# Designing a minibinder for a NifU N-terminal domain protein

The target was the NIF system FeS cluster assembly NifU N-terminal domain-containing protein from Pseudomonadota.

Target sequence: MNQRDAFYDNTHVMKDSRMSDGFTVEQTSKSNGMWLKLFSRLDPEGRTEVHYHVHGCPHLIAITSMAIRDTQKKSIQELETLDIKKYAKIIDLPKNKKRPSFFVGRCFKRMYKAFQEGLILWNFQLQIMRSKDLKQIF

Starting binder sequence: DRERVDYYFPISPELARQLYSVLSSLEPRFRRFYEKNLITIYVDPDGHVYLVITKLDDDDDDDDDDLRDFMRALVEAAKRQ

Predicted structure:
């Protein structure tokens, strides 16, 4: 993706404000005017589907747009190595204006952690449902 | 500058009822986690239920396993219900 495309790409913007079956990470820095919300789920094959809402400067929006594209149809382990610094380089982010890059990096790292911890809770809920089904049969 | 971070984990209504009693029993064990995080059960307008964990500071701790330890303890305690 070239620099200009990153500023205008809205392919993965969340079009429906409702979350149904995934988890969400919402991150806000009011003093810096930055807000990012990541809506995350796994498809039946265990691959990621991620959508977002973002508010902030054009650099924040562009970095988010590029990062979100690289989080689609991945395994959870592939998210661990996501390198936000490469997107900052693509848009020529000034060296003394790194807050948007650090903000996005923290949010995606938290999303990775939320996937890992969400699986613990999700697997327990499946065990409850299976146990009830077996007890009803017997 | 203080960052607000909210995690929303979807849960069933049945699990939500189990978690209410469990959360209070875990508080003494996880005092530091409760000092840094607000834990709530949220029901949205459509009736979907979430376990919500709100971080109260912006400290990014890459070696912090506290959320993982808390989640495992939560599940283990709920199993005893």
């Amino acid at each position: 993706m070239n620099q200009r495309d990153a500023f205008y790409d809205n392919t993965h913007v969340m079009k429906d404000s409702r979350m149904s079956d995934g988890f969400t990470v919402e991150q806000t820095s009011k003093s810096n005017g930055m807000w990012l919300k990541l809506f995350s789920r796994l498809d039946p094959e265990g691959r990621t589907e991620v959508h977002y809402h973002v508010h902030g400067c054009p650099h924040l929006i562009a970095i988010t747009s590029m990062a979100i594209r690289d989080t689609q149809k991945k395994s959870i382990q592939e998210l661990e190595t996501l390198d936000i610094k490469k997107y900052a380089k693509i848009i020529d982010l000034p060296k003394n204006k790194k807050r948007p890059s650090f903000f996005v990096g923290r949010c995606f790292k938290r999303m990775y952690k939320a996937f890992q911890e969400g699986l613990i809770l999700w697997n327990f809920q499946l065990q409850i449902m299976r146990s009830k089904d077996l007890k009803q049969i017997f | 500058d203080r960052e607000r971070v909210d995690y929303y984990f979807p849960i069933s209504p049945e699990l939500a009822r189990q978690l209410y009693s469990v959360l209070s029993s875990l508080e003494p064990r996880f005092r530091r986690f409760y000092e840094k995080n607000l834990i709530t059960i949220y029901v949205d307008p459509d009736g979907h239920v979430y376990l919500v964990i709100t971080k109260l500071d912006d400290d990014d701790d890459d070696d912090d396993d506290d959320l993982r330890d808390f989640m495992r303890a939560l599940v283990e305690a709920a199993k005893r219900q």

All structures and affinity changes here are computed predictions, with no experimental measurements behind them.

## D6P, L15A and M71E

Together, D6P, L15A and M71E sharply decreased predicted affinity relative to the starting design. The binder's Asp6, in its first strand, had paired backbones with target Glu26. Its helical Leu15 had rested against target Phe124 and Gln125, while Met71 had grazed target Glu117 and Ile120. Proline lacks the amide hydrogen used in strand pairing, alanine offers less packing surface, and glutamate could repel Glu117. Any of these might have mattered, but the variant had no reliable pose to inspect.

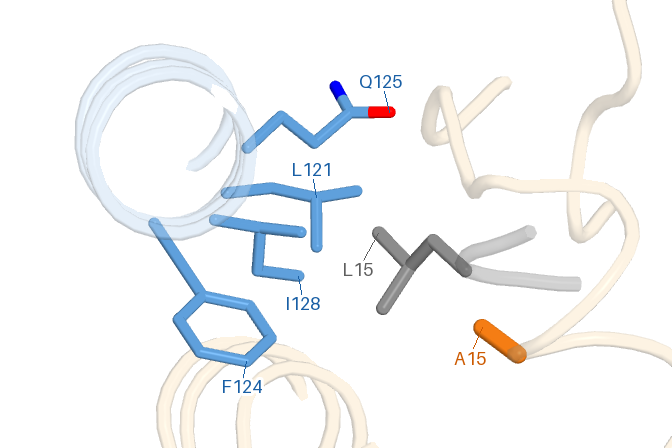
L15A is laid onto the earlier pose near target Leu121, Phe124, Gln125 and Ile128, with the old side chain gray, the new one orange and target residues blue. Dashes in these pictures mark polar contacts in a single prediction; the text follows the consensus of the predictions, so the two can differ.

## D6T

D6T alone decreased predicted affinity. It removed a negative charge close to target Glu26, but the binder adopted a different pose, with Thr6 pairing with the backbone of target Thr24 instead. This change of strand register probably cost more than any relief from repulsion.

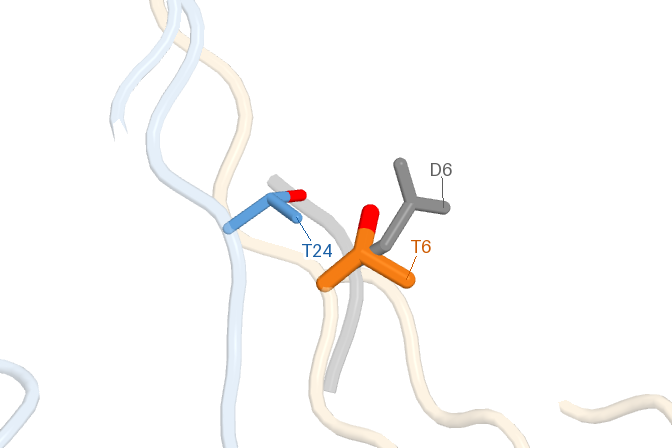
D6T is shown beside target Thr24, with the old binder laid onto the new pose.

## E3V

Predicted affinity fell with E3V. The binder's Glu3, in the N-terminal loop, had formed salt bridges with target Arg106 and Arg110 and packed against Phe103. Valine touched target Gln27 and Arg110 but could not pair with their polar groups through its side chain. The pose shifted, and binder residues 4 and 6 lost their backbone bonds, suggesting that the glutamate helped hold the strand in place.

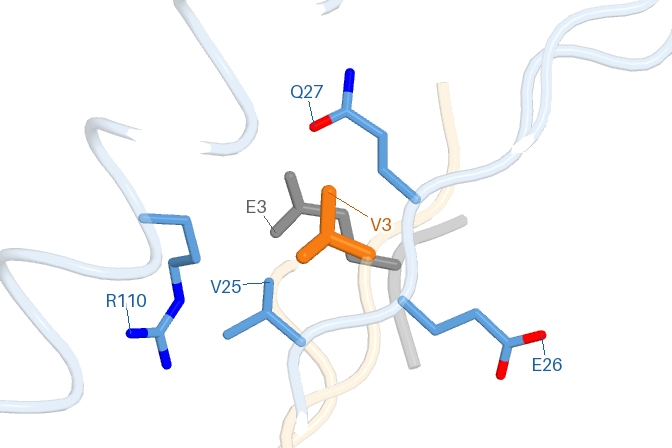
E3V is shown near target Gln27 and Arg110, with the old binder laid onto the new pose.

## D1Y

D1Y left predicted affinity essentially unchanged and was not kept. The binder's terminal Asp1 had hydrogen-bonded to target Ser29 and Ser31, whereas tyrosine found no lasting partner. Bonds made by a flexible chain end may have been worth little.

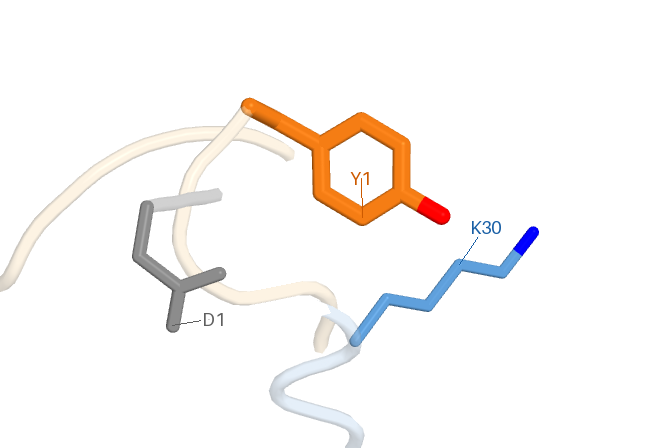
D1Y is shown near target Lys30, with the old binder laid onto the new pose.

## V5T, S12T and L15V

The combination of V5T, S12T and L15V increased predicted affinity and became the best design so far. In the binder's first strand, Thr5 kept valine's packing against target Arg110 and added a hydrogen bond, as its similar shape and extra hydroxyl allowed. Binder Thr12 preserved the loop's backbone bond to target Gln125. Binder Val15 still met target Phe124 and Gln125 and now also touched Ile128. All three mutations were carried forward, though none could be credited individually.

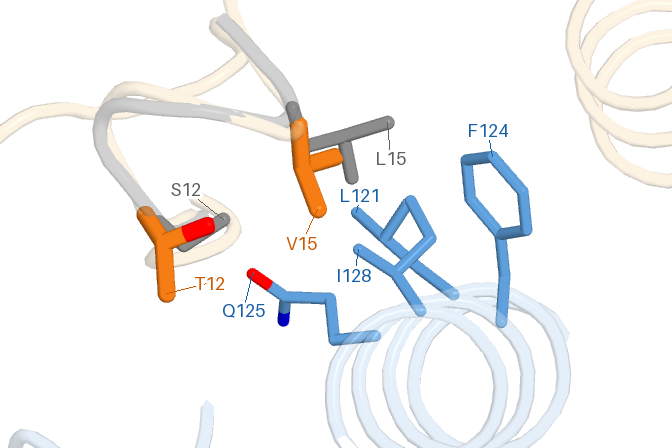
L15V and S12T are shown beside target Leu121, Phe124, Gln125 and Ile128.

## V15N, H48Q and L67R

A large decrease in predicted affinity followed V15N, H48Q and L67R. Of the target residues that binder Val15 had touched, polar Asn15 retained only Phe124. In the binder's third strand, Gln48 lost histidine's hydrogen bond and packing with target Arg18. In its third helix, Arg67 gave up leucine's contact with target Glu117 and formed no steady salt bridge in return. The pose shifted, and the loss could not be assigned to one mutation.

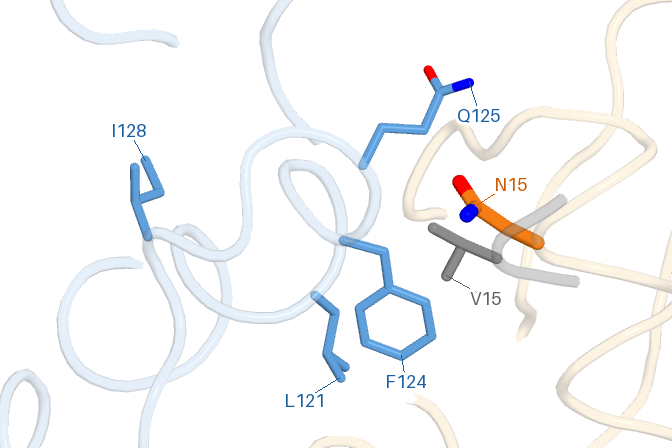
V15N is shown against target Leu121, Phe124, Gln125 and Ile128.

## F9V

With F9V, predicted affinity dropped steeply. The binder's Phe9 had reached from the first strand to target Phe23 and to Glu117, Gly118 and Leu121 on a target helix. Valine touched only target Asn123 in a shifted pose, and binder residues 7, 11 and 15 also lost packing. The broad ring probably anchored the binder by covering the space beside Gly118, which has no side chain.

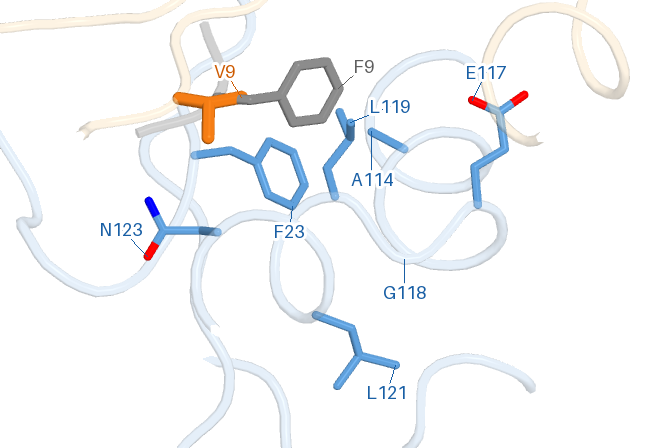
F9V is shown with target Phe23, Glu117, Gly118, Leu121 and Asn123.

## L67F

L67F made no appreciable difference to predicted affinity, so leucine stayed. Either side chain lay against target Glu117 from the binder's third helix. Contacts elsewhere were both gained and lost, and the larger ring apparently offered no net advantage beside this charged residue.

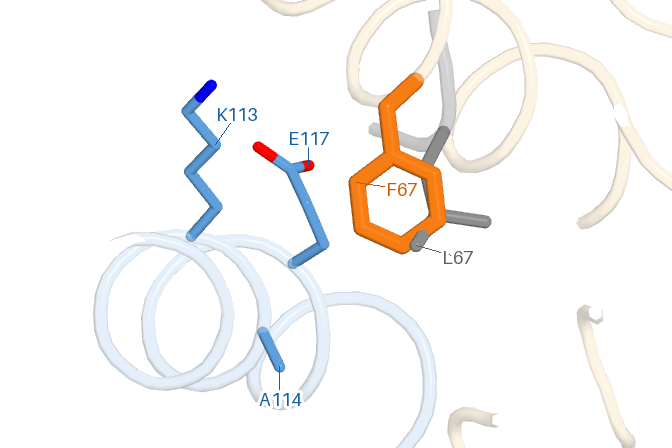
L67F is shown near target Lys113, Ala114 and Glu117.

## Y8F

Predicted affinity held steady with Y8F, which was not adopted. Removing the hydroxyl from binder Tyr8 eliminated a hydrogen bond to target Glu26, while the backbone pairing and packing with target Thr24 survived. The hydroxyl therefore seemed dispensable, perhaps because water could satisfy Glu26 equally well.

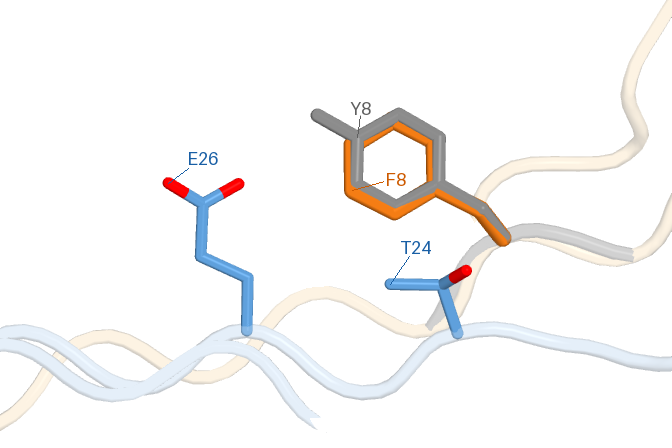
Y8F is shown beside target Thr24 and Glu26.

## R72W

R72W also had little effect on predicted affinity and was set aside. Arg72, in the binder's third helix, had packed against target Ile120, and tryptophan did the same. The aliphatic stem of arginine may already have supplied enough nonpolar surface.

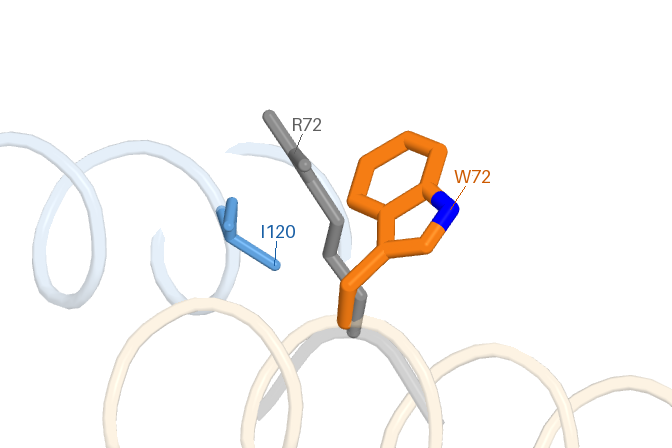
R72W is shown next to target Ile120.

## F9R

F9R decreased predicted affinity. The binder's Arg9 formed a salt bridge with target Glu117, hydrogen-bonded to the backbone of Ala114 and still touched Leu121. However, phenylalanine's packing against target Phe23 and Gly118 disappeared, as did some hydrogen bonds elsewhere. The new polar contacts apparently could not replace an aromatic ring at this site.

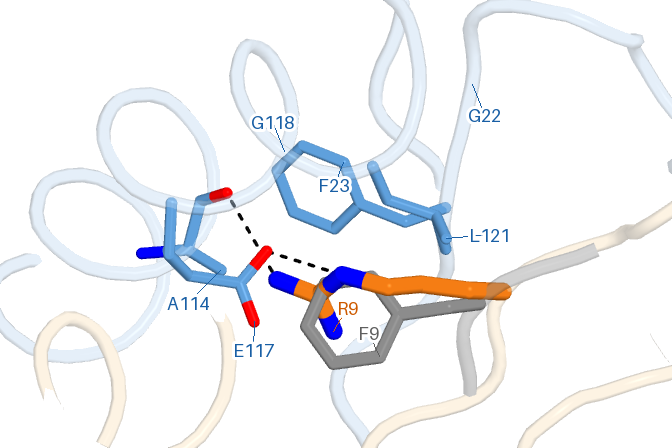
F9R is shown among target Phe23, Ala114, Glu117, Gly118 and Leu121.

## Y7T

Predicted affinity increased with Y7T, making this variant the best design so far. Tyr7, in the binder's first strand, had packed against target Val25, Arg110 and Ala114. Threonine instead hydrogen-bonded to Arg110, which lost its polar links to binder Glu3 and Thr5. Thr5 now bonded to target Gln27, and binder Phe9 reached Ala114. The smaller, strand-favoring residue may have let its neighbors settle more closely against the target.

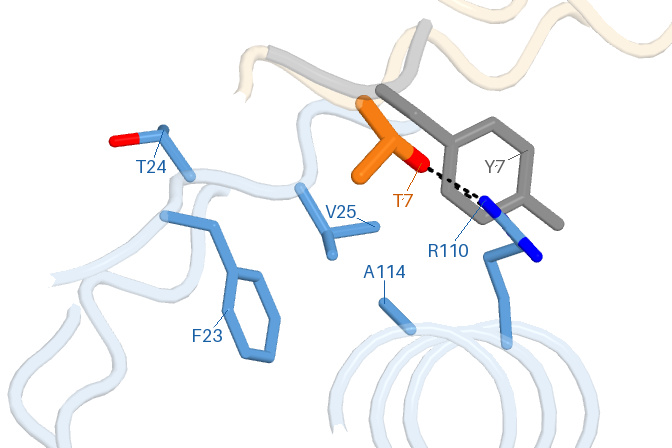
Y7T is shown near target Val25, Arg110 and Ala114.

## L67Y

L67Y lowered predicted affinity. By this stage binder Leu67 only brushed target Arg110 and Glu117, and tyrosine only brushed Glu117. Binder Tyr8 and Gln18 lost packing elsewhere. The local contacts did not explain the decrease, and size alone was an unlikely cause, since phenylalanine had been tolerated in an earlier design.

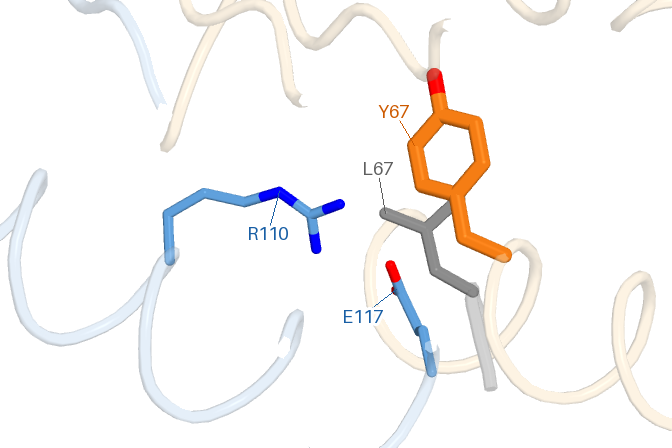
L67Y is shown with target Arg110 and Glu117.

## T5H

Introducing T5H brought a decrease in predicted affinity. Like threonine, histidine at binder position 5 hydrogen-bonded to target Gln27 and packed against Gln27 and Arg110, so its own contacts gave no explanation. Binder Tyr8 lost its packing on target Thr24, possibly because the strand sat less well without a β-branched residue at position 5.

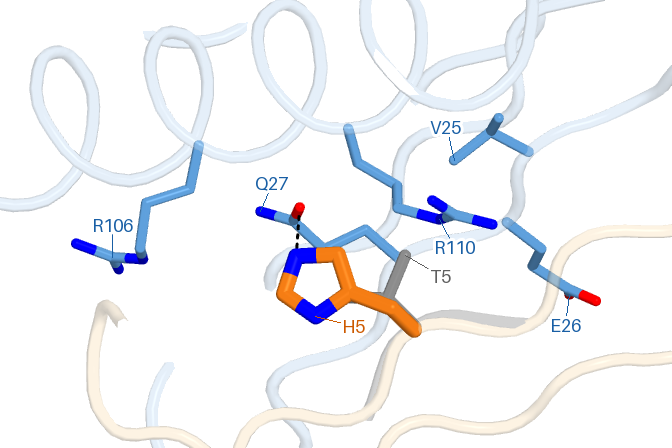
T5H is shown near target Gln27, Arg106 and Arg110.

## I11K, L51I and L67I

Combining I11K, L51I and L67I greatly decreased predicted affinity. Ile11, in the loop after the binder's first strand, had packed against target Leu121, whereas lysine merely grazed Gln125. Binder residue 51 remained in marginal contact with Leu121, and Ile67 had no steady partner. The pose shifted, and binder Thr12 and Val15 lost contacts with the target helix. A charge beside nonpolar Leu121 was a plausible cause, but I11K was not tested alone.

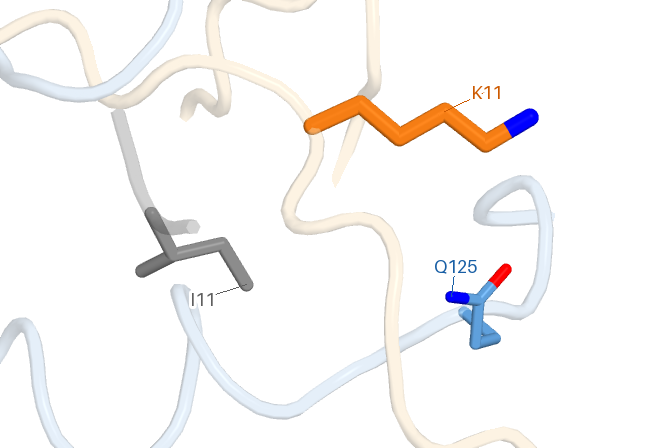
I11K is shown near target Gln125, with the old binder laid onto the new pose.

## Y8W

Y8W produced about the same predicted affinity and was not retained. Tryptophan kept binder residue 8's backbone pairing and packing with target Thr24. Together with Y8F, this suggested that the position accepted aromatic rings of different sizes.

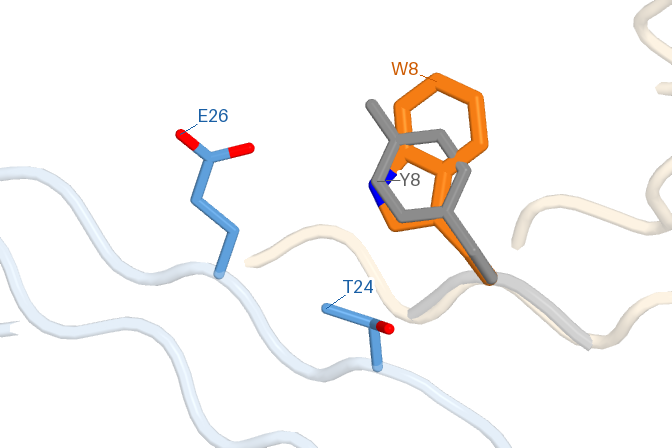
Y8W is shown beside target Thr24 and Glu26.

## F9I

Predicted affinity declined with F9I. Binder Phe9 had touched target Phe23, Ala114, Glu117, Gly118 and Leu121, but isoleucine reached only Leu121. As with valine, nonpolar character alone seemed insufficient without the ring's reach and flat surface.

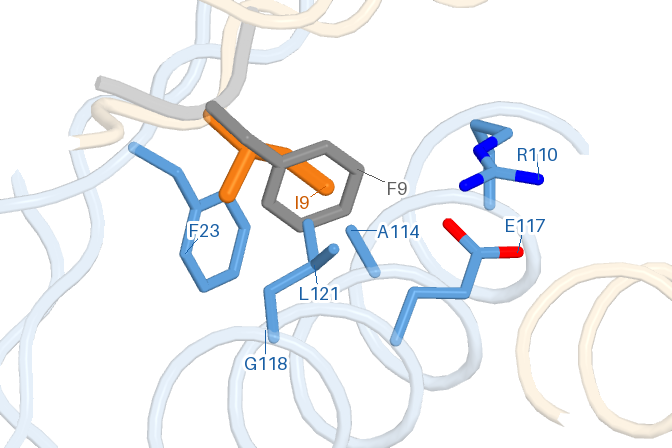
F9I is shown among target Phe23, Ala114, Glu117, Gly118 and Leu121.

## E3I, D6T and V15L

E3I, D6T and V15L together caused a large decrease in predicted affinity. Binder Ile3 packed against target Gln27, Arg106 and Arg110 but lost the salt bridge to Arg106. Binder Thr6 again paired with target Thr24 instead of Glu26. Binder Leu15 lost target Phe124 and Gln125 and only skimmed Ile128. Since leucine had packed there in the starting design, this may have reflected the altered strand register, although the mutations' effects could not be separated.

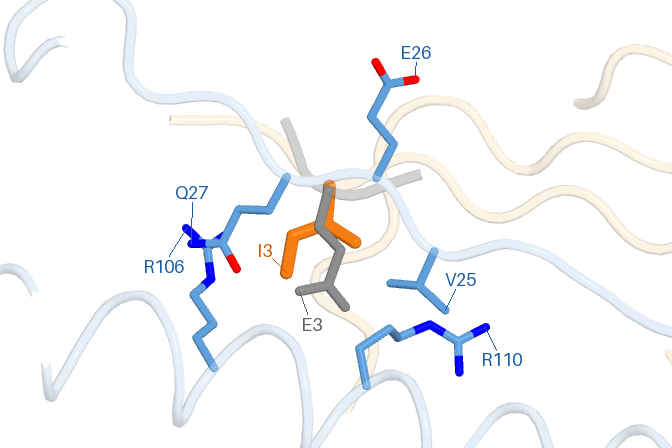
E3I is shown near target Gln27, Arg106 and Arg110, with the old binder laid onto the new pose.

## R4I

R4I increased predicted affinity and was kept. At the start of the binder's first strand, isoleucine made the same backbone pairing with target Thr28 as arginine had. Farther away, binder Leu67 and Arg68 gained packing on target Glu117 and Gln116, respectively, while binder Gln18 lost Phe124. No new contact at position 4 explained the gain, but β-branched isoleucine may have steadied the strand.

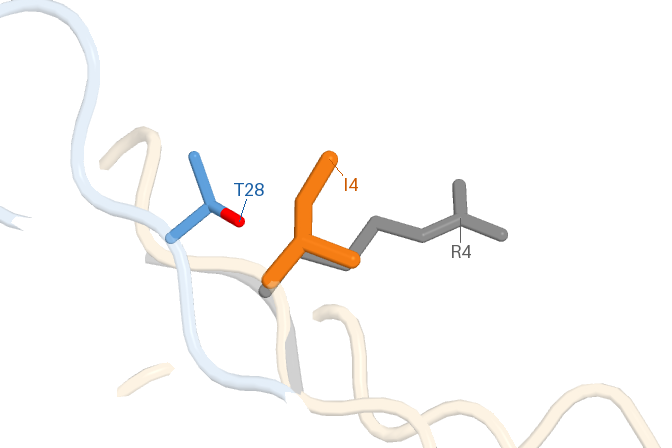
R4I is shown beside target Thr28.

## The final design

The R4I variant was the best overall, carrying R4I, V5T, Y7T, S12T and L15V. Its predicted affinity was far higher than that of the starting design, and its interface was modelled with confidence.

Final binder sequence: DREITDTYFPITPEVARQLYSVLSSLEPRFRRFYEKNLITIYVDPDGHVYLVITKLDDDDDDDDDDLRDFMRALVEAAKRQ

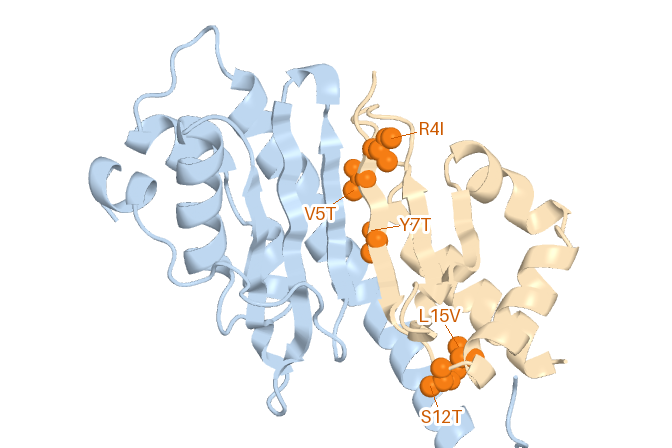
The final complex is shown with the target pale blue, the binder pale orange and the side chains changed by R4I, V5T, Y7T, S12T and L15V as orange spheres.

## What this target wants from a binder

The predictions favored a binder strand paired with the target's edge strand, with binder residues 4, 6 and 8 opposite target Thr28, Glu26 and Thr24. They favored isoleucine at binder position 4 and threonine at positions 5 and 7, where small polar side chains met target Gln27 and Arg110. Binder Glu3 complemented target Arg106, and Asp6 was preferred to threonine despite the nearby negative charge.

The clearest side-chain requirement was phenylalanine at binder position 9, between target Phe23 and the helix bearing Gly118 and Leu121. Nonpolar binder residues Ile11, Val15, Met71, Val75 and Ala78 covered the target's Ile120, Leu121 and Phe124, while binder His48 and Tyr50 hydrogen-bonded to target Arg18. None of these supporting residues was tested individually. Binder positions 1, 8 and 72 tolerated the aromatic replacements tried.

The predictions argued against smaller or charged replacements for binder Phe9, removing the charge at position 3, disturbing the strand register, and introducing His5 or Tyr67. Polar residues at binder positions 11 and 15 also appeared unfavorable, though that evidence came only from combined mutations.